# Mutational analysis of a nanobody against a SiaC family protein

The starting design was a nanobody set against a largely helical face of a bacterial SiaC family regulatory phosphoprotein domain-containing protein. All structures and binding outcomes described here were computed rather than measured.

Target sequence: MENLVFNDLTIEVGEPVSGKIRLDWKGKSNDRQPRKILDPFFVTICDAAKEMQSAIEMHFEDLEYFNSSTITAIIQLIQDLRNKQVPLEIVYDQTMKWQKLSFDALKIFEKKQEGLLKISAIE

Starting nanobody: EVQLVESGGGVVQPGGSLRLSCAASGFIDDVVIDYWYRQAAGIERELIAAIFDSGLTNYVDSVKGRFTISRDNSENTMYLQMNSLRAEDTGLYYCARFSLFDDAVDPEENASPSWGQGTLVTVSS

Computed backbone of the complex, before any changes:
């Protein structure tokens, strides 16, 4: 599986280990229509996760910034993975104020996803 | 600078309703998330409702089905409609806003709860 590289955004795809596909978000996601690039990438990752019977683990602690359009893309991904029964884990840095505000609001989704979504803060 | 001012609190009987307002001063183009928090005596503020720029809403279980967050961009105001109020809903209610601009240099400057005084909701018989 190839990394996503688009403008100032990189999503590094780790080699699958112990039933998880690790994604590390880096740089900045500031495109006005990021779903055009992100949605096909996530379809590829989701298909791989289903084939390998793996979870997806997304890490944001190295990401410098994302915009509201990127949040919309992440919300859609959360809903799509629930529909496809693919577990998703999200890790964010709560010492970064913009990450805390963004991901605390998204943590409310955890209960709606019936154990298929876990959002964890690091310090 | 943008200021958020809460209003609409008051005293209400259990089962009653209140509508809280959060007026923003200034012009805001790229709102990402609007929030309502509440703070009961002796407890840290808790996030209770959020509305994303897509219009999607989220609520904690204790208010789900009873509270509705909404936004009116033409009046630069967000709202919390609170129905079927209970004694446990008593507290100070605060709004918050996370805004981004595409050309912003520092996202920490755009993330902003500078907390005001809030609006007091008292549910008592």
């Amino acid at each position: 599986m190839e990394n996503l590289v688009f403008n100032d955004l990189t999503i590094e795809v780790g080699e699958p280990v112990s039933g998880k596909i690790r994604l590390d978000w880096k740089g900045k996601s500031n495109d006005r229509q990021p779903r055009k690039i992100l949605d096909p990438f996530f379809v590829t990752i989701c298909d791989a996760a289903k084939e390998m019977q793996s979870a997806i683990e997304m890490h944001f602690e190295d990401l410098e910034y994302f915009n509201s359009s990127t949040i919309t893309a992440i919300i859609q991904l959360i809903q799509d993975l629930r529909n496809k029964q693919v577990p998703l884990e999200i890790v964010y840095d709560q010492t970064m104020k913009w990450q805390k505000l963004s991901f605390d609001a998204l943590k409310i989704f955890e209960k709606k996803q019936e154990g298929l979504l876990k959002i964890s803060a690091i310090e | 600078e943008v200021q958020l001012v809460e209003s609409g609190g008051g005293v209400v009987q259990p089962g009653g309703s209140l509508r809280l307002s959060c007026a923003a001063s200034g012009f805001i183009d790229d709102v990402v998330i609007d929030y309502w928090y509440r703070q009961a005596a002796g407890i840290e503020r808790e996030l209770i409702a959020a509305i994303f720029d897509s219009g999607l809403t989220n609520y904690v279980d204790s208010v789900k089905g009873r509270f509705t967050i909404s936004r009116d961009n033409s009046e630069n105001t967000m709202y919390l409609q609170m129905n079927s109020l209970r004694a446990e809903d008593t507290g100070l209610y605060y709004c918050a806003r996370f805004s981004l601009f595409d050309d912003a240099v520092d996202p920490e400057e755009n993330a902003s709860p500078s907390w005001g005084q809030g609006t007091l909701v008292t549910v008592s018989s």

Residues are numbered sequentially along each chain, not by an antibody scheme. The binder's Val32 and Ile33 (CDR1), Leu47 (framework), and Phe52 and Leu56 (CDR2) covered a hydrophobic patch formed by target Ile71, Ile75, Ala105, Leu106, Ile108 and Phe109. CDR3 lay across target Tyr65, Asn67, Lys97, Trp98 and Leu101. Each design was compared with the baseline, the best design up to that point.

## 1. Glu108 to Ile

Mutating Glu108 to Ile in CDR3 gave a poorer predicted binder, which was not kept. The glutamate had hydrogen-bonded to the backbone of target Lys97 and Trp98, and the mutant could not be placed reliably. A hydrocarbon side chain cannot make those bonds, so the loop probably lost an anchor.

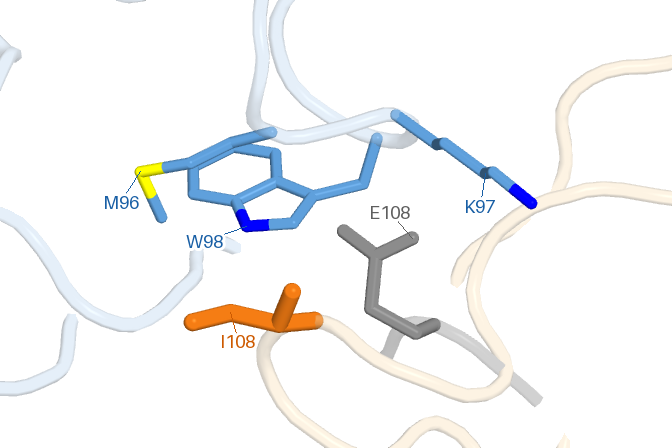
Glu108 to Ile beside target Met96, Lys97 and Trp98, with the old side chain gray, the new one orange and target residues blue. Here and below, any dashes link polar atoms that lie close in one sampled model; the text counts only contacts that most of the models share.

## 2. Asp30 to Asn, Glu108 to Asp

With Asp30 to Asn in CDR1 and Glu108 to Asp, predicted binding was stronger, and this became the baseline. Asp108 kept the backbone hydrogen bonds to target Lys97 and Trp98 using a shorter, less flexible side chain. Asn30 grazed target Ser68, whereas Asp30 had lacked a steady partner. Either mutation could have supplied the gain.

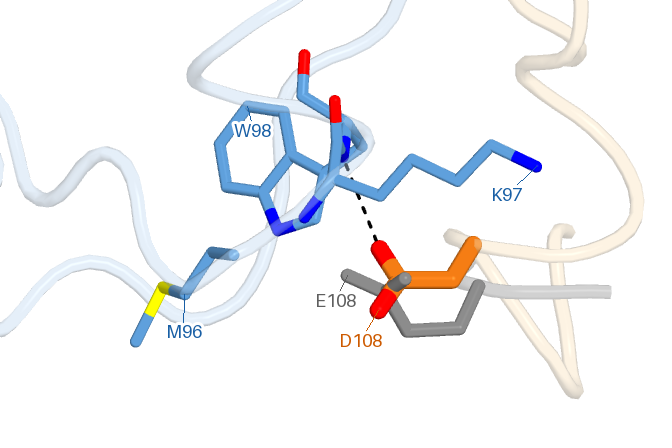
Glu108 to Asp beside target Met96, Lys97 and Trp98.

## 3. Asn58 to Asp

Asn58 to Asp in CDR2 produced a better predicted binder and was carried forward. The asparagine had rested against target Ile108 and Phe109, hydrogen-bonding to the former's backbone. The aspartate instead formed a salt bridge with target Arg82 and lay against target Lys112, suggesting that negative charge suited this basic rim of the patch.

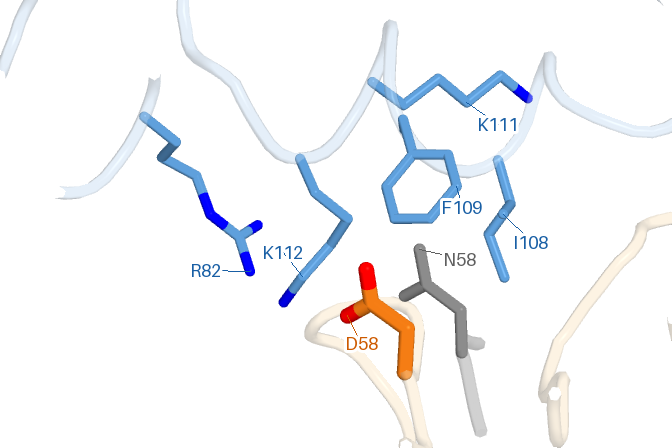
Asn58 to Asp among target Arg82, Ile108, Phe109, Lys111 and Lys112.

## 4. Val32 to Ile, Ile33 to Phe, Leu100 to Ile

Combining Val32 to Ile, Ile33 to Phe and Leu100 to Ile left predicted binding about the same, so the baseline stood. Position 32 kept its partners, and Phe33 reached target Ile75 as well as Ala105. In CDR3, Ile100 retained target Asn67 and Ser68 but lost the leucine's contacts with target Phe66 and Ile71. Gains and losses may have cancelled.

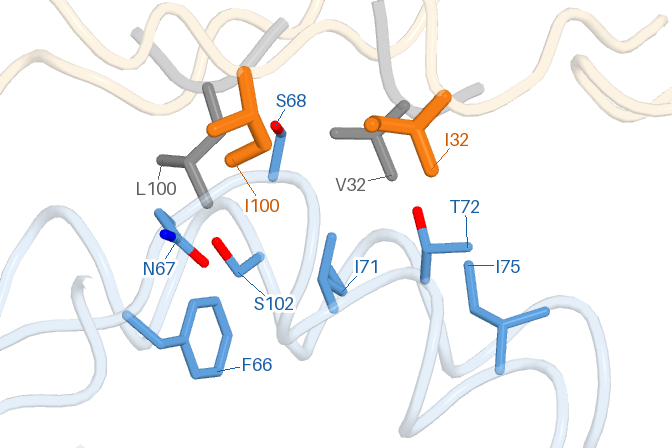
Leu100 to Ile and Val32 to Ile near target Phe66, Asn67, Ser68 and Ile71.

## 5. Asn30 to Leu, Asp102 to His

After Asn30 to Leu and, in CDR3, Asp102 to His, predicted binding was much weaker, and both were discarded. Asn30 had only brushed target Ser68, and Asp102 had lightly touched target Tyr65, Asn67 and Ser68. The mutant had no dependable pose, a large effect that such faint contacts did not explain.

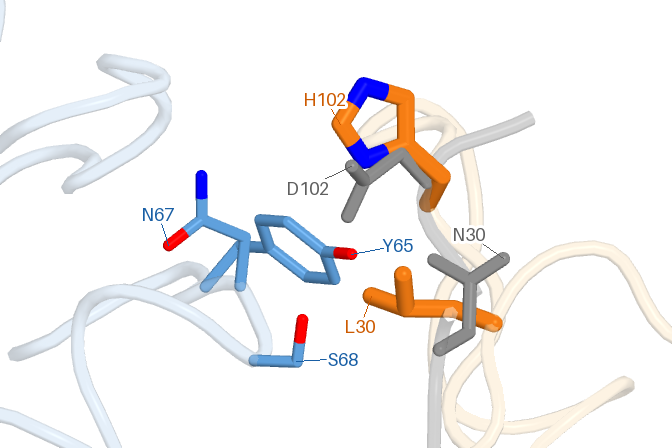
Asp102 to His and Asn30 to Leu near target Tyr65, Asn67 and Ser68.

## 6. Val32 to Ile, Ile33 to Phe

The design carrying Val32 to Ile and Ile33 to Phe was a better predicted binder and became the baseline. Ile32 stayed against target Ser68 and Ile71, while position 33 exchanged target Ala105 for Ile75, Leu106 and Phe109. The ring plausibly filled the hydrophobic patch more fully, although the two mutations were not separated. Comparison with design 4 suggested that Leu100 to Ile had offset their benefit there.

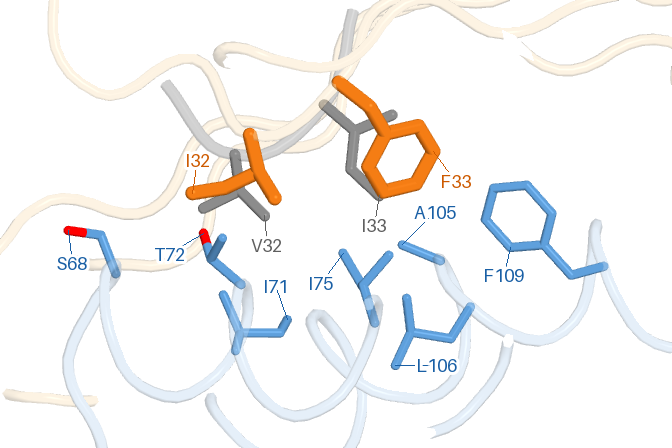
Ile33 to Phe and Val32 to Ile with target Ser68, Ile71, Ile75, Ala105, Leu106 and Phe109.

## 7. Asp29 to Phe, Asp102 to Glu, Asp108 to Glu

Together, Asp29 to Phe, Asp102 to Glu and Asp108 to Glu made a much poorer predicted binder, which was set aside. Asp29 in CDR1 had no regular partner, but Asp102 had hydrogen-bonded to target Ser68, and Asp108 to the backbone of target Trp98. No reliable complex emerged. Since the starting design had accommodated Glu108, the likelier causes were extra length at 102 or the ring at 29.

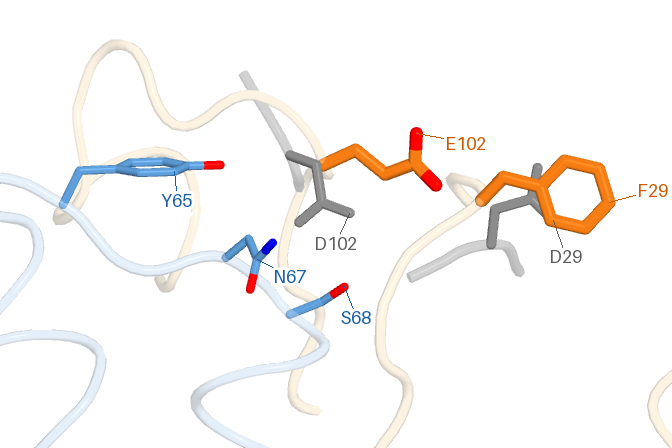
Asp102 to Glu and Asp29 to Phe, overlaid on the earlier design's pose, near target Tyr65, Asn67 and Ser68.

## 8. Ala111 to Pro

Ala111 to Pro in CDR3 made predicted binding far weaker and was not retained. The alanine had sat against target Leu101, whereas the mutant's placement was uncertain. Proline restricts the backbone and removes its amide hydrogen, which may have distorted the loop.

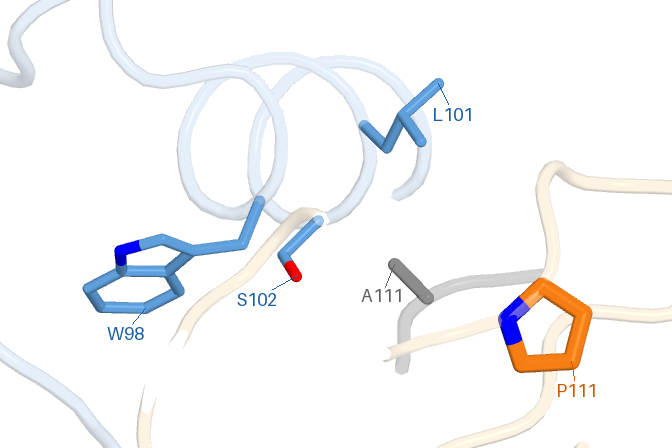
Ala111 to Pro, overlaid on the earlier design's pose, beside target Trp98, Leu101 and Ser102.

## 9. Ile32 to Asn, Asp108 to Gln

Pairing Ile32 to Asn with Asp108 to Gln yielded a much poorer predicted binder, leaving the baseline unchanged. The nanobody shifted, and Asn32 lost the isoleucine's contacts with target Ser68 and Ile71. Gln108 only skimmed target Lys97 and lacked the aspartate's hydrogen bond to target Trp98. Both losses may have contributed.

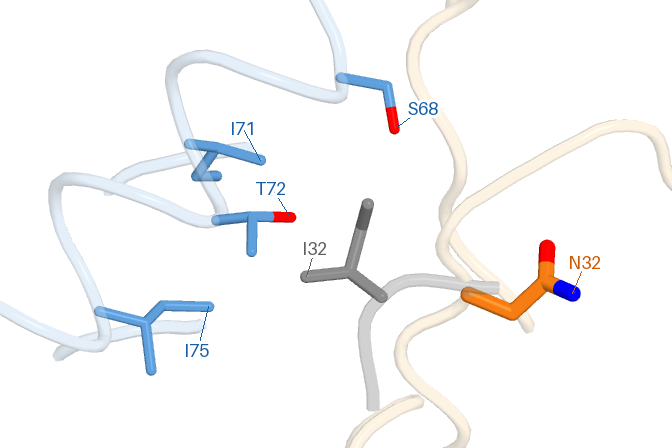
Ile32 to Asn near target Ser68, Ile71, Thr72 and Ile75.

## 10. Asp58 to Gly, Asn110 to Asp

With Asp58 to Gly and, in CDR3, Asn110 to Asp, predicted binding was far weaker, and neither was kept. In the baseline, Asp58 had formed a salt bridge with target Lys112, which glycine could not replace. Position 110 lost its slight contact with target Tyr65, and the pose moved. The missing charge pair was a plausible cause, though it was not isolated.

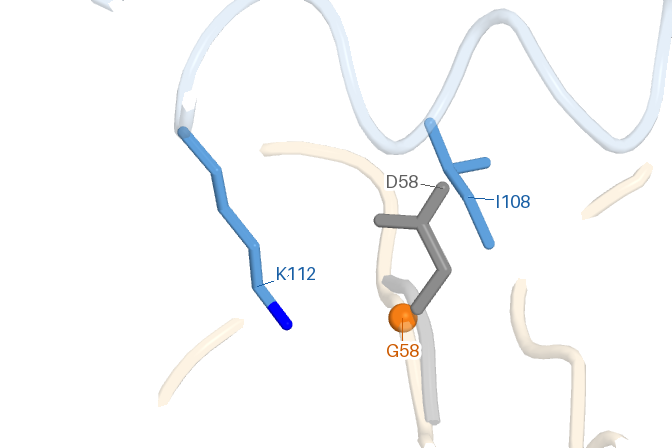
Asp58 to Gly near target Ile108 and Lys112, with the old binder overlaid on the new pose.

## 11. Ser54 to Asp, Leu100 to Ile, Asn110 to Arg

Ser54 to Asp, Leu100 to Ile and Asn110 to Arg jointly gave a better predicted binder, the new baseline. Arg110 lay against target Tyr65, which the asparagine had scarcely reached. Ile100 kept target Ser68 but lost Phe66 and Asn67, and position 54 in CDR2 remained without a steady contact. Arginine's long, flat-ended side chain suits an aromatic neighbor and may have helped, but the individual contributions were unresolved.

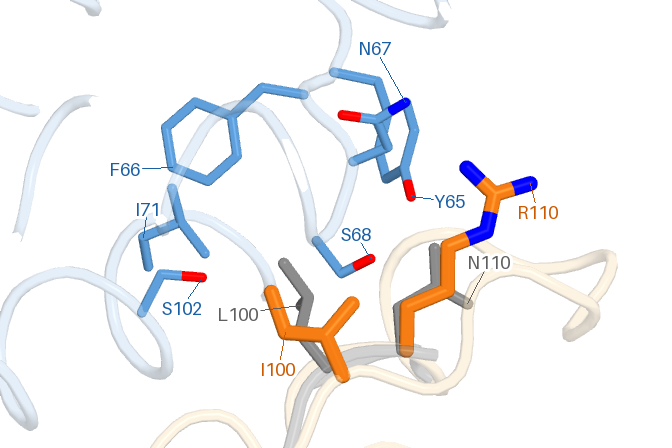
Leu100 to Ile and Asn110 to Arg near target Tyr65, Phe66, Asn67 and Ser68.

## 12. Leu56 to Ile, Ala111 to Pro, Pro113 to Ile

When Leu56 to Ile, Ala111 to Pro and Pro113 to Ile were combined, predicted binding was much weaker, and the baseline held. Position 56 had no stable contact before or after. Positions 111 and 113 still met target Leu101, and Pro111 added target Trp98, but the binder shifted and its Tyr35 and Leu47 lost target Ile108 and Phe109, respectively. Relocating a proline may have reshaped CDR3.

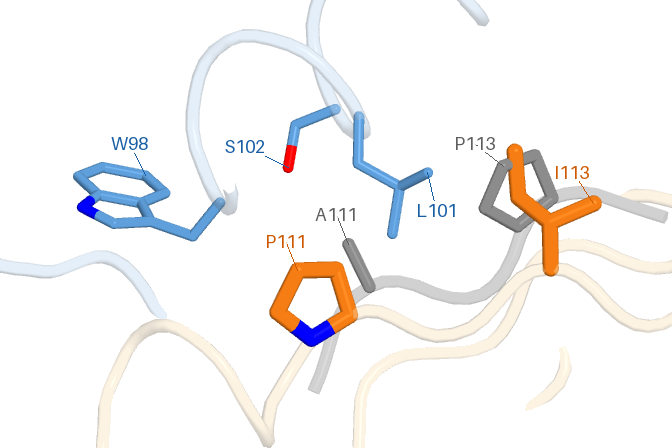
Ala111 to Pro and Pro113 to Ile beside target Trp98, Leu101 and Ser102.

## 13. Phe52 to Ser, Leu56 to Ile, Ala111 to Pro

The design with Phe52 to Ser, Leu56 to Ile and Ala111 to Pro was a far poorer predicted binder and was dropped. Ser52 lost the ring's contacts with target Ile75, Gln79 and Phe109. In the altered pose, Ile56 reached target Gln79 and Pro111 added target Trp98, apparently too little to offset the missing ring and the proline's constraint.

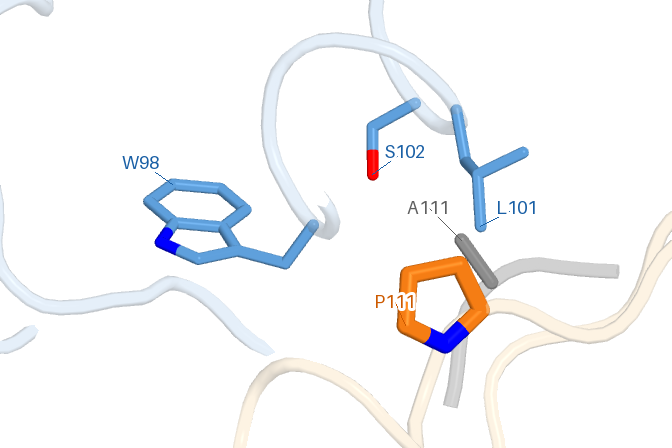
Ala111 to Pro beside target Trp98, Leu101 and Ser102.

## 14. Leu56 to Ile, Pro113 to Ile

Leu56 to Ile with Pro113 to Ile led to much weaker predicted binding and was not adopted. Ile113 kept the proline's contact with target Leu101, and Ile56 just reached target Gln79. However, the pose changed, and binder Phe33 and Leu47 both lost target Phe109. The pair was thus harmful even without Pro111, perhaps because Pro113 had held CDR3 in shape.

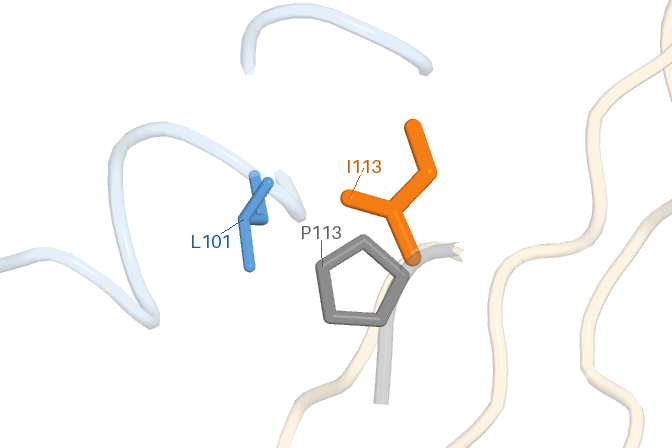
Pro113 to Ile beside target Leu101, with the old binder overlaid on the new pose.

## 15. Ile32 to Asn, Phe52 to Tyr, Ala111 to Trp

Introducing Ile32 to Asn, Phe52 to Tyr and Ala111 to Trp gave a much poorer predicted binder, and the baseline remained. Asn32 lost target Ser68 and Ile71, while Tyr52 kept target Ile75 and Phe109 but not Gln79. Trp111 added target Ile71 and a hydrogen bond to target Ser102, yet the binder moved and its Phe33 left target Leu106 and Phe109. Bulk at 111 or polarity at 32 may have unseated CDR1.

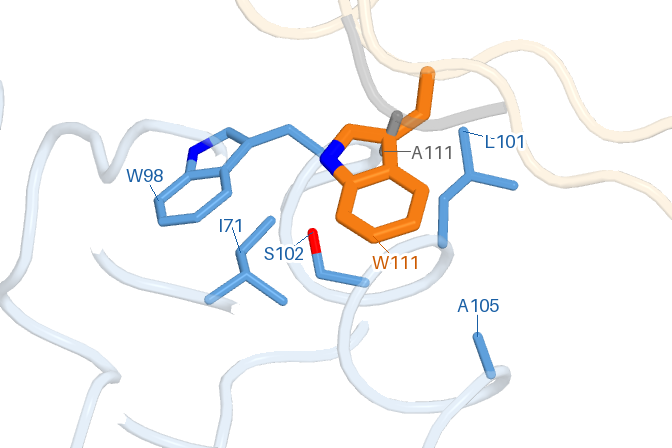
Ala111 to Trp among target Ile71, Trp98, Leu101, Ser102 and Ala105.

## 16. Phe98 to Tyr, Asp102 to Thr, Pro107 to Leu

With Phe98 to Tyr, Asp102 to Thr and Pro107 to Leu, all in CDR3, predicted binding was far weaker, and none was kept. Phe98 had covered target Ile71, Ser102 and Ala105, Asp102 had hydrogen-bonded to target Ser68, and Pro107 had grazed target Trp98. The mutant could not be positioned with confidence, leaving a buried hydroxyl, lost hydrogen bonds and a looser loop all as possible causes.

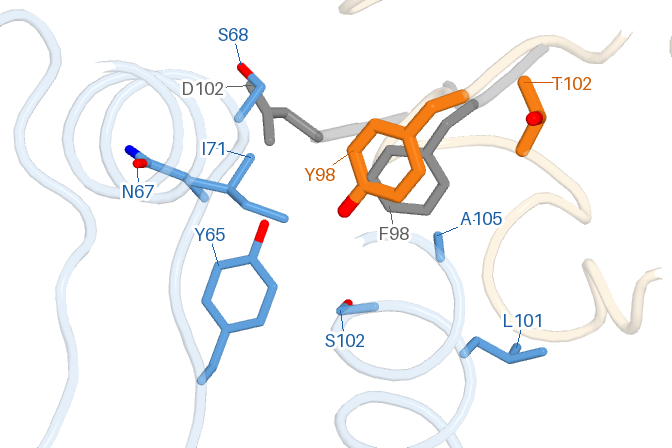
Phe98 to Tyr and Asp102 to Thr, overlaid on the earlier design's pose, near target Ser68, Ile71, Ser102 and Ala105.

## 17. Phe52 to Ser

Phe52 to Ser alone produced a much poorer predicted binder and was rejected. Serine made none of the ring's contacts with target Ile75, Gln79 and Phe109. Binder Leu47 also lost target Phe109, and binder Asp58 lost its bonds to target Gln79 and Lys112, suggesting that the ring supported neighboring interactions too.

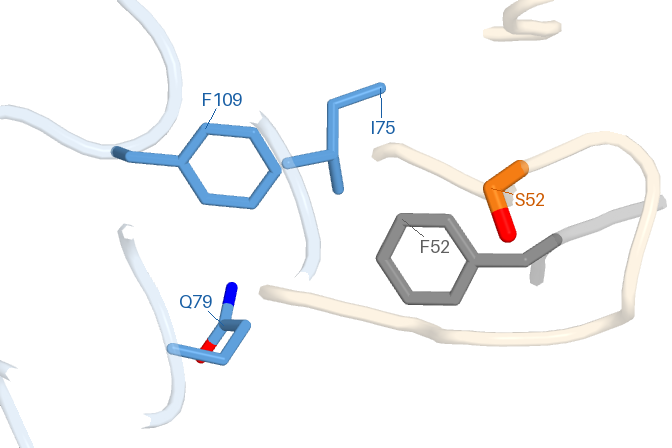
Phe52 to Ser beside target Ile75, Gln79 and Phe109.

## The final design and what the predictions favored

Design 11 was the best overall, a far better predicted binder than the starting nanobody, with a confidently modelled interface. It carried Asp30 to Asn, Val32 to Ile, Ile33 to Phe, Ser54 to Asp, Asn58 to Asp, Leu100 to Ile, Glu108 to Asp and Asn110 to Arg.

Final nanobody: EVQLVESGGGVVQPGGSLRLSCAASGFIDNVIFDYWYRQAAGIERELIAAIFDDGLTDYVDSVKGRFTISRDNSENTMYLQMNSLRAEDTGLYYCARFSIFDDAVDPDERASPSWGQGTLVTVSS

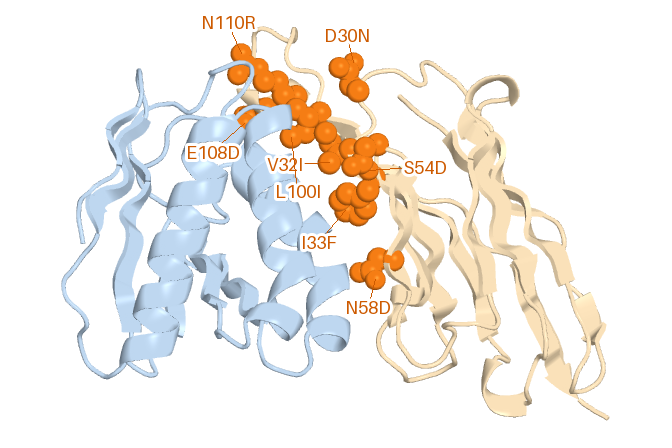
The final complex, with the target pale blue, the binder pale orange and side chains that differ from the start as orange spheres.

The predictions favored a hydrophobic center, with binder Ile32, Phe33, Phe52 and Phe98 covering target Ile71, Ile75, Ala105, Leu106 and Phe109, flanked by binder Tyr35 and Leu47 on target Ile108. Around it they favored short acidic side chains: Asp58 near target Arg82 and Lys112, Asp102 at target Ser68, and Asp108 at the backbone of target Trp98. CDR3 also placed Arg110 against target Tyr65, and a small Ala111 and rigid Pro113 against target Leu101. Single mutations supported Phe52, Asp58, Ala111 and a hydrogen-bond acceptor at 108, while the other preferences rested on combined mutations or contacts alone.

The changes to avoid in the binder were serine at 52, isoleucine at 108 and proline at 111. Combinations that made 32 polar, removed the charge at 58, or replaced Asp102 or Pro113 also fared badly. New local contacts did not strengthen predicted binding when the nanobody shifted from its seat on the hydrophobic patch.